Changing a nanobody against V-type ATP synthase subunit F

The starting design was a 119-residue nanobody with no well-defined placement on its target, V-type ATP synthase subunit F from Eubacteriales. All structures and binding outcomes here are computed predictions, with no affinity measurements behind them. Residues are numbered sequentially along each chain, without an antibody numbering scheme.

Target: MRYKIAAMGRPDEVFPFLQIGIDTFAPEGGNALSRQVAGLVKEGYALFFVSQDCLAKNPALLSSYDHHPSVTIVPIPGLVSEQSLGLERIQSMVEKALGQNIL

Starting design: QVQLQESGGGLVQAGGSLRLSCAASGSISSLIGMGWYRQAPGKLRELVAAIFSSGSITYADSVKGRFTISRDNAKNTVYLQMNSLKAEDTAVYYCNAWSLIRSDLDVYWGQGTQVTVSS

The two are predicted to dock like this:
């Protein structure tokens, strides 16, 4: 079973994900974000790391996928605390999401 | 890709112990973790334990303190030591593996091994 991982946020928020080869996307504004995510789901993306700022501006996104059987939205933690996101940190975020029985 | 072979299931009395093994073979260099799920009749498959290449370990609340997951990296094998077994632990136990290459997350499953706990 194959799933794709996406990271969504401003360039500085998602750059660490890009460095390890995870696909990154700039979130579309306003109501277009939900359509953007739905389009990515159709392309096979199932795990979305989304910046906390983006989620705060688009609270309906989380509720749209709360009970989805195969799609999970995860806030990007720690970026506002200025912690450096190295390869091991990003892999740890993926591992944590997997340990929550997502995939 | 990746093939998973489970062993060690069987019938055991409540309070007893079993040790499950799962050996991974094939294209294993991209594995980031391995784990155990279980499925009882009429229930959804649930995570039991996982161990990741970072050394991080996760357990389901229902098995904490009774089950221990471990890994032998030289053999690409994970083990689930199941102690103090209860009737509620009766299920088919599935080994799984996660492979991550760039944005592609592949999930592999074993065929399952039955664990039956009698009272």
């Amino acid at each position: 079973m194959r799933y794709k991982i996406a990271a969504m946020g401003r360039p500085d928020e998602v750059f660490p994900f890009l460095q390890i080869g995870i696909d990154t996307f700039a979130p579309e504004g306003g109501n277009a974000l939900s359509r953007q995510v739905a389009g990515l789901v159709k392309e096979g993306y199932a795990l979305f790391f989304v910046s906390q700022d983006c989620l705060a501006k688009n609270p309906a996104l989380l509720s749209s996928y709360d009970h989805h059987p195969s799609v999970t939205i995860v806030p990007i933690p720690g970026l506002v605390s200025e912690q450096s996101l190295g390869l091991e940190r990003i892999q740890s975020m993926v591992e944590k999401a997997l340990g929550q029985n997502i995939l | 890709q990746v093939q998973l072979q489970e062993s060690g299931g069987g019938l055991v009395q409540a309070g007893g112990s079993l040790r499950l093994s799962c050996a991974a073979s094939g294209s294993i260099s991209s594995l980031i973790g391995m784990g155990w799920y279980r499925q009882a009749p009429g229930k959804l498959r649930e995570l039991v334990a996982a161990i990741f290449s970072s050394g991080s370990i996760t357990y389901a609340d229902s098995v904490k303190g009774r089950f221990t997951i471990s890994r032998d990296n030289a053999k690409n094998t994970v083990y689930l030591q199941m102690n103090s077994l209860k009737a509620e632990d009766t299920a088919v136990y599935y080994c799984n593996a996660w492979s991550l290459i760039r944005s592609d997350l592949d999930v592999y499953w074993g065929q399952g091994t039955q664990v039956t706990v009698s009272s």

The D104F mutant, in CDR3, was set against the starting design, and its predicted binding was superior. The binder now had a defined position, with Phe104 against the target's strand residues Arg2 and Lys4. The ring probably offered a broad surface to their long hydrocarbon stems. This became the best design so far.

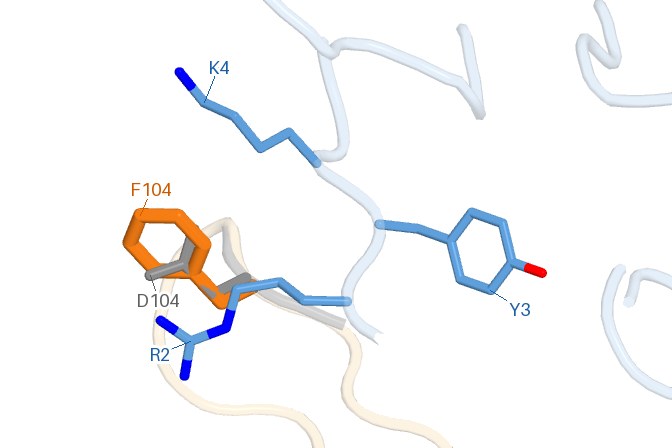
D104F beside the target's Arg2, Tyr3 and Lys4, with the old side chain gray, the new one orange and target residues blue. The close-ups each come from a single predicted structure, whose polar contacts are dashed; the text goes by what most predictions agree on, which may be fewer bonds.

As I read the prediction, F104Q was a large loss for binding. With flexible, polar glutamine replacing the ring against the target's Arg2 and Lys4, the binder could no longer be placed reliably. Phe104 stayed.

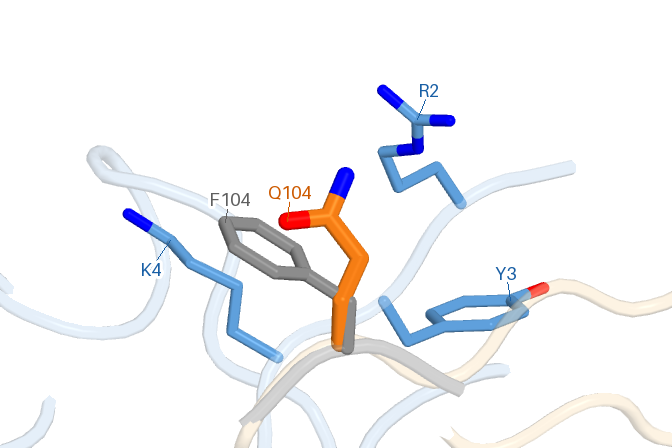
F104Q beside the target's Arg2, Tyr3 and Lys4.

When F104V was introduced, the modelled complex was much weaker. The placement again became uncertain, so hydrophobicity alone seemed insufficient here, perhaps because valine was too short to cover the target's Arg2 and Lys4. I kept Phe104.

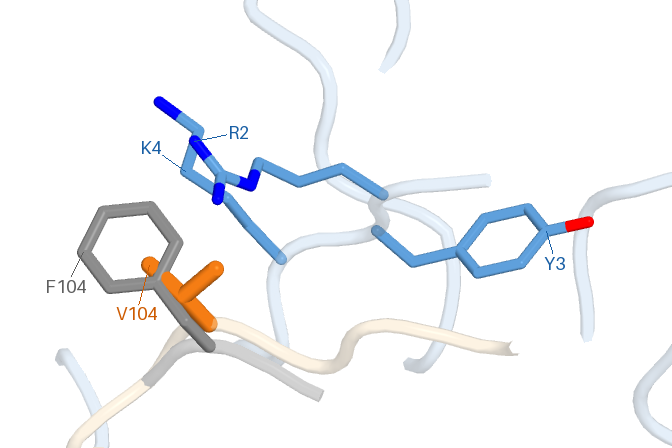
F104V beside the target's Arg2, Tyr3 and Lys4.

With W98Y/R102G/F104D applied to CDR3, predicted binding stayed about flat. Tyr98 met the target's Leu98 as tryptophan had, while Gly102 only grazed the target's Gly21 and Ile22, where arginine had rested on Gly21. Asp104 touched the target's Arg2 but lost Lys4. A ring at 104 was thus not essential in every setting, though the contacts did not explain why aspartate sufficed here and not at the start. None of these changes was kept.

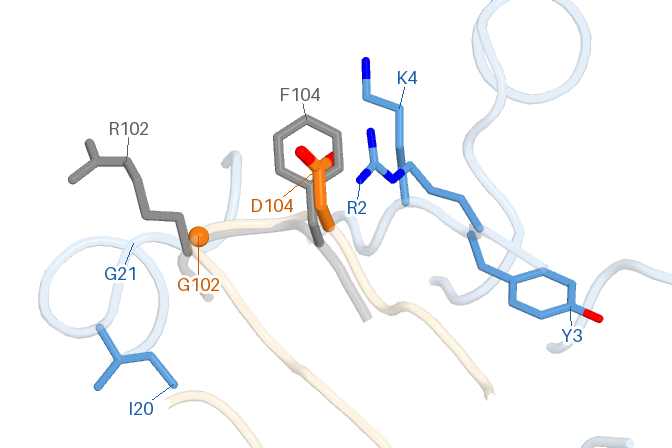
F104D and R102G with the target's Arg2, Tyr3, Lys4, Ile20 and Gly21.

Compared with the best design so far, F52L/S54Y/L105V had inferior predicted binding. In CDR2, Phe52 had lain against the target's helix at Glu95 and Leu98, and Ser54 had hydrogen-bonded to Glu95. In CDR3, Leu105 had paired backbones with the target's Tyr3 and touched its Ile5 and Leu98. The discarded mutant had no reliable placement, and no single change could be blamed.

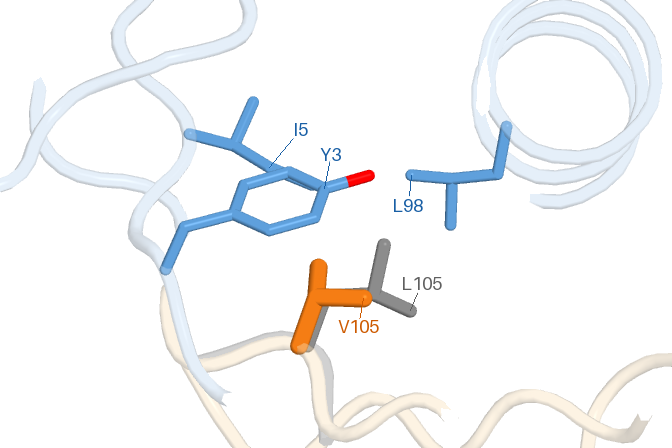
L105V with the target's Tyr3, Ile5 and Leu98.

I read F104N/L105P/D106E as a large predicted loss, and it was dropped. No dependable arrangement replaced the Phe104 contacts, the Leu105 backbone bond or the Asp106 salt bridge to the target's Arg2. Proline lacks the amide hydrogen used in strand pairing, which may have contributed.

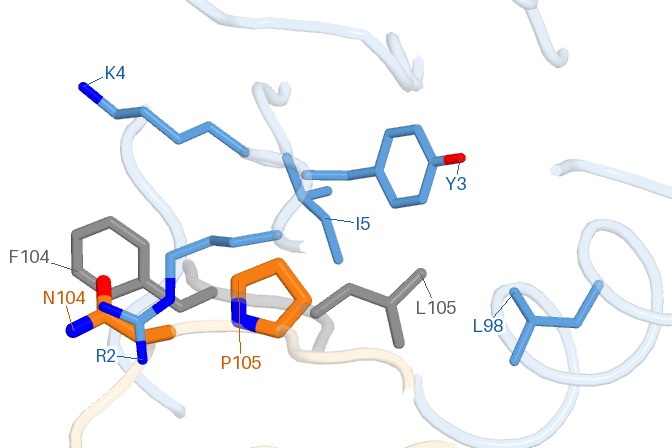
L105P and F104N laid onto the earlier design's pose, with the target's Arg2, Tyr3, Lys4, Ile5 and Leu98.

When F52R was introduced into CDR2, the modelled complex was much tighter. Phenylalanine had offered only a nonpolar face to the target's Glu95 and Leu98. Arginine formed a salt bridge with Glu95 and lay along the target's Gln91, so charge pairing probably suited this acidic stretch of helix. The binder's framework Tyr37 also gained a hydrogen bond to the Glu95 backbone and contact with the target's Leu98 and Gly99. This became the best design so far.

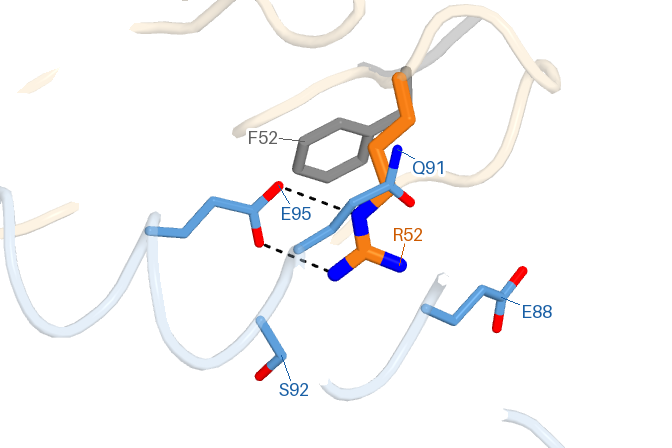
F52R with the old binder laid onto the new pose, showing the target's Glu88, Gln91, Ser92 and Glu95.

Applying R102A left expected binding about level. Both side chains merely brushed the target's Ile20, Gly21 and Ile22, so the arginine seemed to add little. The binder's Ile32 settled against the target's Gln91 without evident benefit, and Arg102 stayed.

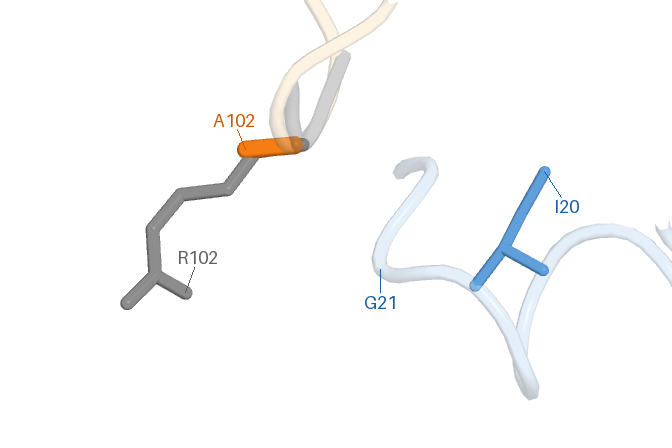
R102A near the target's Ile20 and Gly21.

The I32L/A50P/S53N mutant was set against the best design so far, and its computed binding was superior. In CDR1, Ile32 had only skimmed the target's Gln91, whereas Leu32 hydrogen-bonded to it through the backbone. In CDR2, Asn53 also bonded to Gln91, where serine had made no lasting contact. Pro50 rested on the target's Glu95 as alanine had, now joined by the binder's Leu47. Satisfying the Gln91 amide plausibly helped, but the credit could not be divided, and all three changes were carried forward.

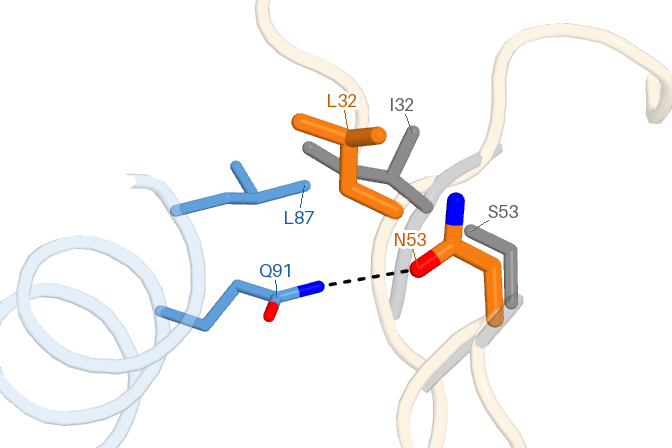
I32L and S53N with the target's Leu87 and Gln91.

To my eye, L105F was a large loss for predicted binding. Phenylalanine kept leucine's backbone bond to the target's Tyr3 and its contacts with Tyr3, Ile5 and Val94, and also reached the target's Leu47 and Leu98. The added contacts did not explain the loss, though the ring may have been too bulky for the space between strand and helix. Leu105 stayed.

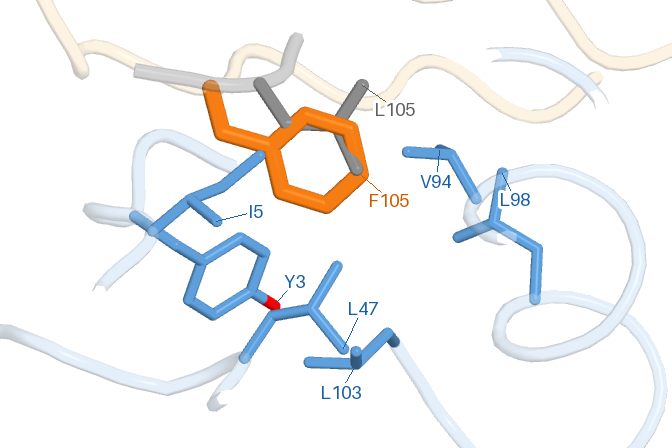
L105F among the target's Tyr3, Ile5, Leu47, Val94, Leu98 and Leu103.

When S56K/S103V/L105V was introduced, the modelled complex was much weaker. Lys56 lost serine's faint contact with the target's Glu88, and the binder's Arg52 lost a salt bridge to that residue. Val103 kept the backbone pairing with the target's Ile5 and touched Lys4, but gave up serine's other hydrogen bonds to Ile5 and Asp23. Val105 reached the target's Leu47 while losing side-chain contact with Tyr3 and Val94. Either CDR3 change could have been costly, and the set was discarded.

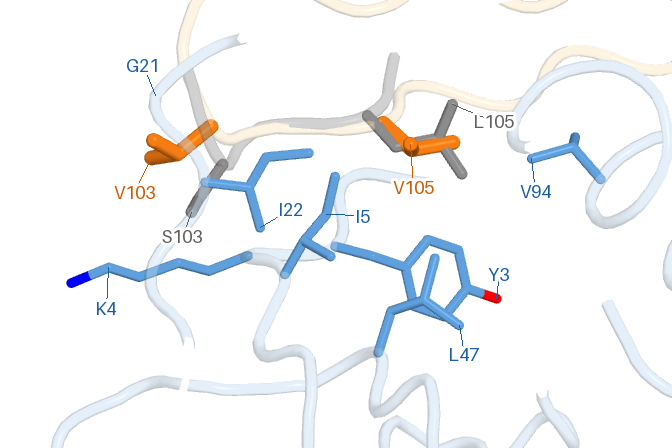
L105V and S103V with the target's Tyr3, Lys4, Ile5, Gly21, Ile22, Leu47 and Val94.

With R102G alone, predicted binding hardly moved. Glycine skirted the target's Ile20, Gly21 and Ile22 as arginine had. The binder's Arg52 lost its bridge to the target's Glu88, which therefore looked dispensable. The change was not kept.

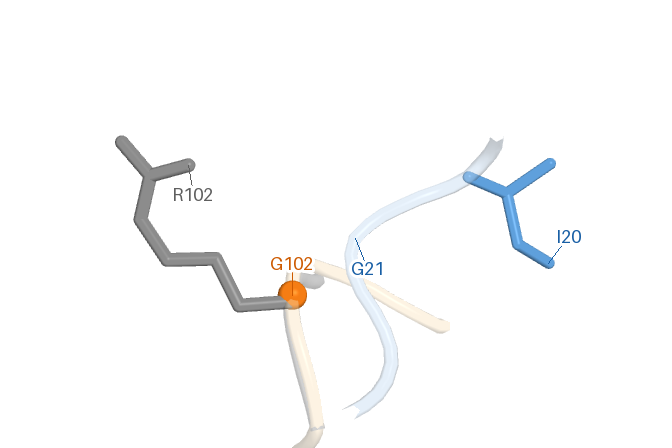
R102G near the target's Ile20 and Gly21.

Beside the best design so far, L32P/S54I/S103G showed inferior predicted binding. Pro32 lost the backbone bond to the target's Gln91, and Ile54 traded a slight touch on Glu88 for contact with Leu87. Gly103 paired backbones with the target's Ile5 and Gly21 but had no hydroxyl for Asp23. The binder's Leu44 and Arg45 also lost contacts with the target's Gln100. These losses apparently outweighed new bonds from the binder's Ser56 and Trp109, and the mutant was dropped.

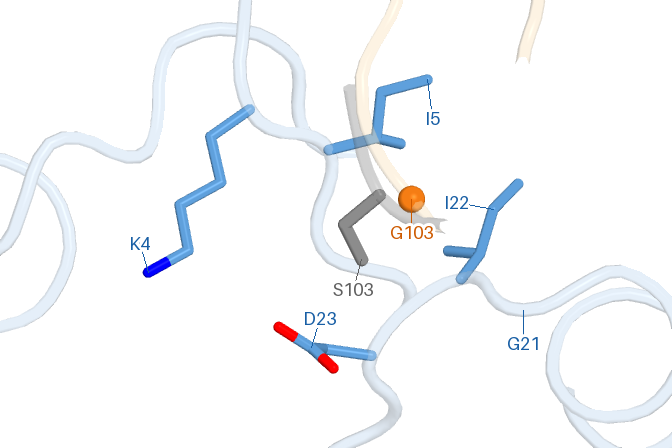
S103G with the target's Lys4, Ile5, Gly21, Ile22 and Asp23.

As I saw it, L105V alone was a large predicted loss. The backbone bond to the target's Tyr3 survived, but the shorter side chain touched only Ile5, leaving Tyr3 and Val94. New contacts elsewhere did not compensate. With valine apparently too small and phenylalanine too large, leucine seemed to fit this hydrophobic space, and it stayed.

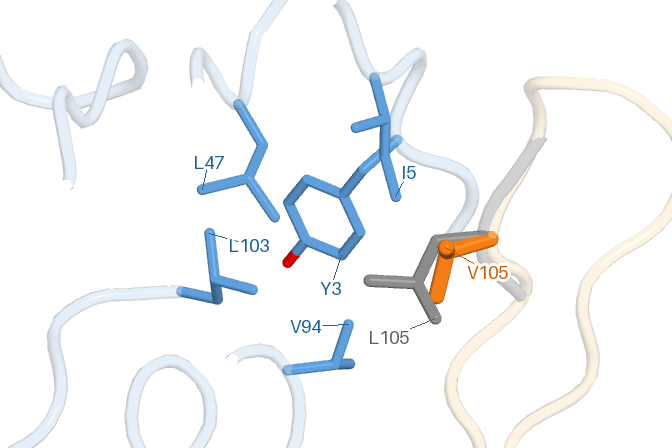
L105V among the target's Tyr3, Ile5, Leu47, Val94 and Leu103.

When S99D was introduced into CDR3, the modelled complex was about as tight as before. Neither residue made steady contact with the target, which probably explained the tolerance of a new charge. Nearby contacts shuffled, and the binder's Arg52 again let go of the target's Glu88 at no evident cost. Ser99 stayed.

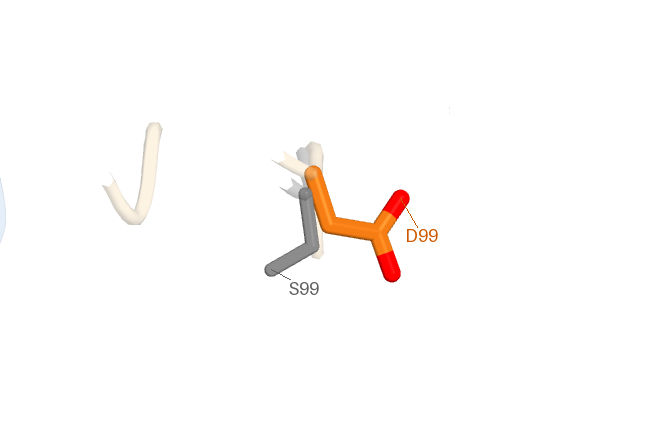
S99D, with no target residue close enough to be drawn.

Applying the reversal R52F sent predicted binding sharply down. Phenylalanine lay on the target's Glu95 and Leu98 without salt bridges, and the binder shifted. Its Leu32 lost the bond to the target's Gln91, and its Tyr37 lost hold of the Glu95 backbone and Leu98. Arg52 seemed to position the surrounding interface, and I kept it.

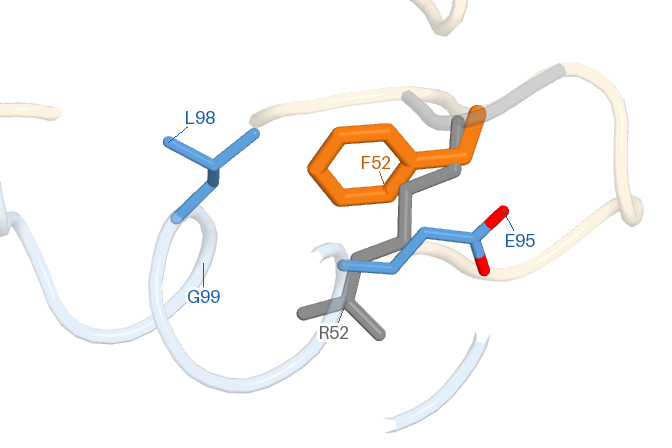
R52F with the old binder laid onto the new pose, showing the target's Glu95, Leu98 and Gly99.

The P50D/S103T/V107I mutant was set against the best design so far, and its computed binding was far inferior. Asp50 put a negative charge beside the target's Glu95, where proline had rested. Thr103 kept most of serine's bonding but lost the bond to the target's Asp23 side chain. Ile107 preserved valine's contacts and added the target's Leu103. The binder's framework also loosened from the target's Glu95 and Gln100. Repulsion was a likely cause, though it was not isolated, and nothing was kept.

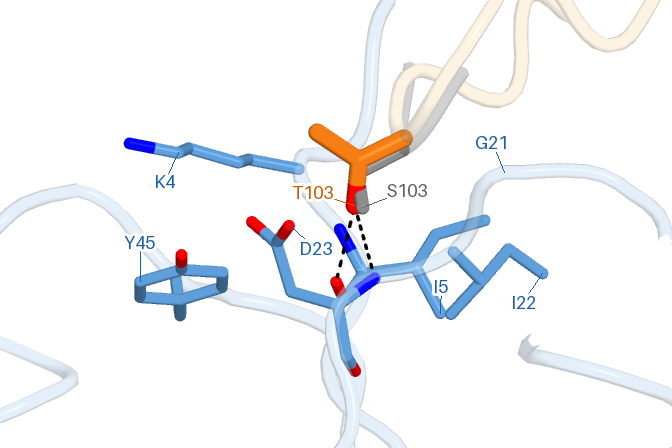
S103T with the target's Lys4, Ile5, Gly21, Ile22, Asp23 and Tyr45.

I took W98Q/S103V/D106L as a large loss for predicted binding. It removed the tryptophan covering the target's Gln91, Val94 and Leu98, the hydroxyl serving Ile5 and Asp23, and the charge paired with Arg2. The binder had no reliable placement, the causes could not be separated, and the mutant was discarded.

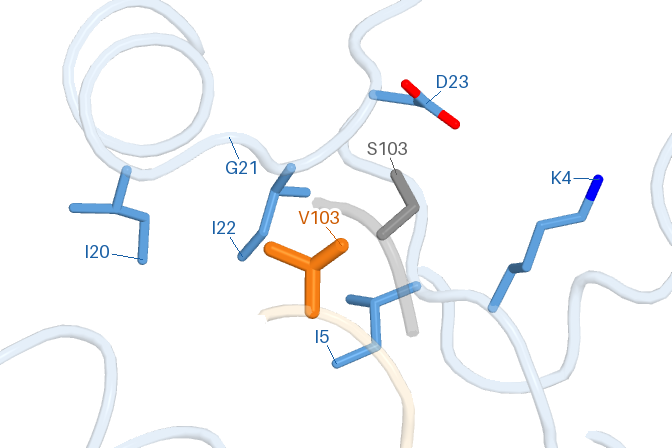
S103V with the target's Lys4, Ile5, Ile20, Gly21, Ile22 and Asp23.

The best design overall carried I32L/A50P/F52R/S53N/D104F. It had a confidently modelled interface and was predicted to bind far better than the start.

Final design: QVQLQESGGGLVQAGGSLRLSCAASGSISSLLGMGWYRQAPGKLRELVAPIRNSGSITYADSVKGRFTISRDNAKNTVYLQMNSLKAEDTAVYYCNAWSLIRSFLDVYWGQGTQVTVSS

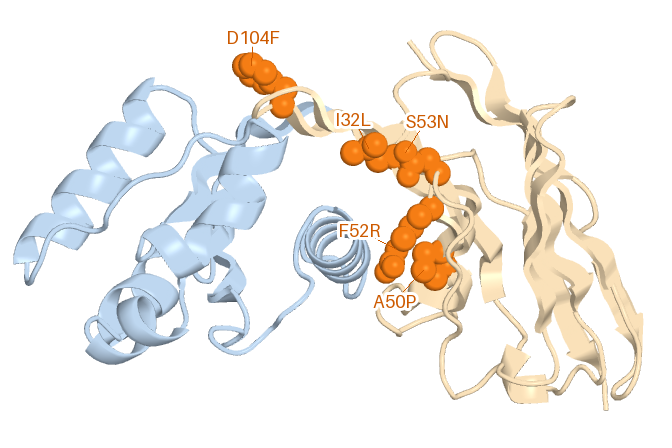
The final complex, with the target pale blue, the binder pale orange and the side chains that differ from the start as orange spheres.

The predictions favored a CDR3 running along the target's first strand, with binder residues 103, 105 and 107 pairing backbones with Ile5, Tyr3 and Met1. The clearest side-chain preferences were leucine at 105, between that strand and the target's Val94, and phenylalanine at 104, over Arg2 and Lys4, although aspartate passed there in one combination. Ser103 bonding to the target's Asp23, Asp106 pairing with Arg2 and an aromatic residue at 98 covering the target's Leu98 also looked useful, but were changed only in groups.

On the target's helix, the predictions favored arginine at binder position 52 opposite Glu95, supported by hydrogen bonds from Leu32 and Asn53 to Gln91. The binder's framework Tyr37, Leu44 and Arg45 held the helix end and the loop beyond it, while positions 99 and 102 tolerated the changes tried. The predictions argued against a smaller or bulkier residue at 105, glutamine or valine at 104, and loss of the positive charge at 52. Less certainly, they disfavored an acid beside the target's Glu95, proline in the paired strand and replacement of the serine at 103.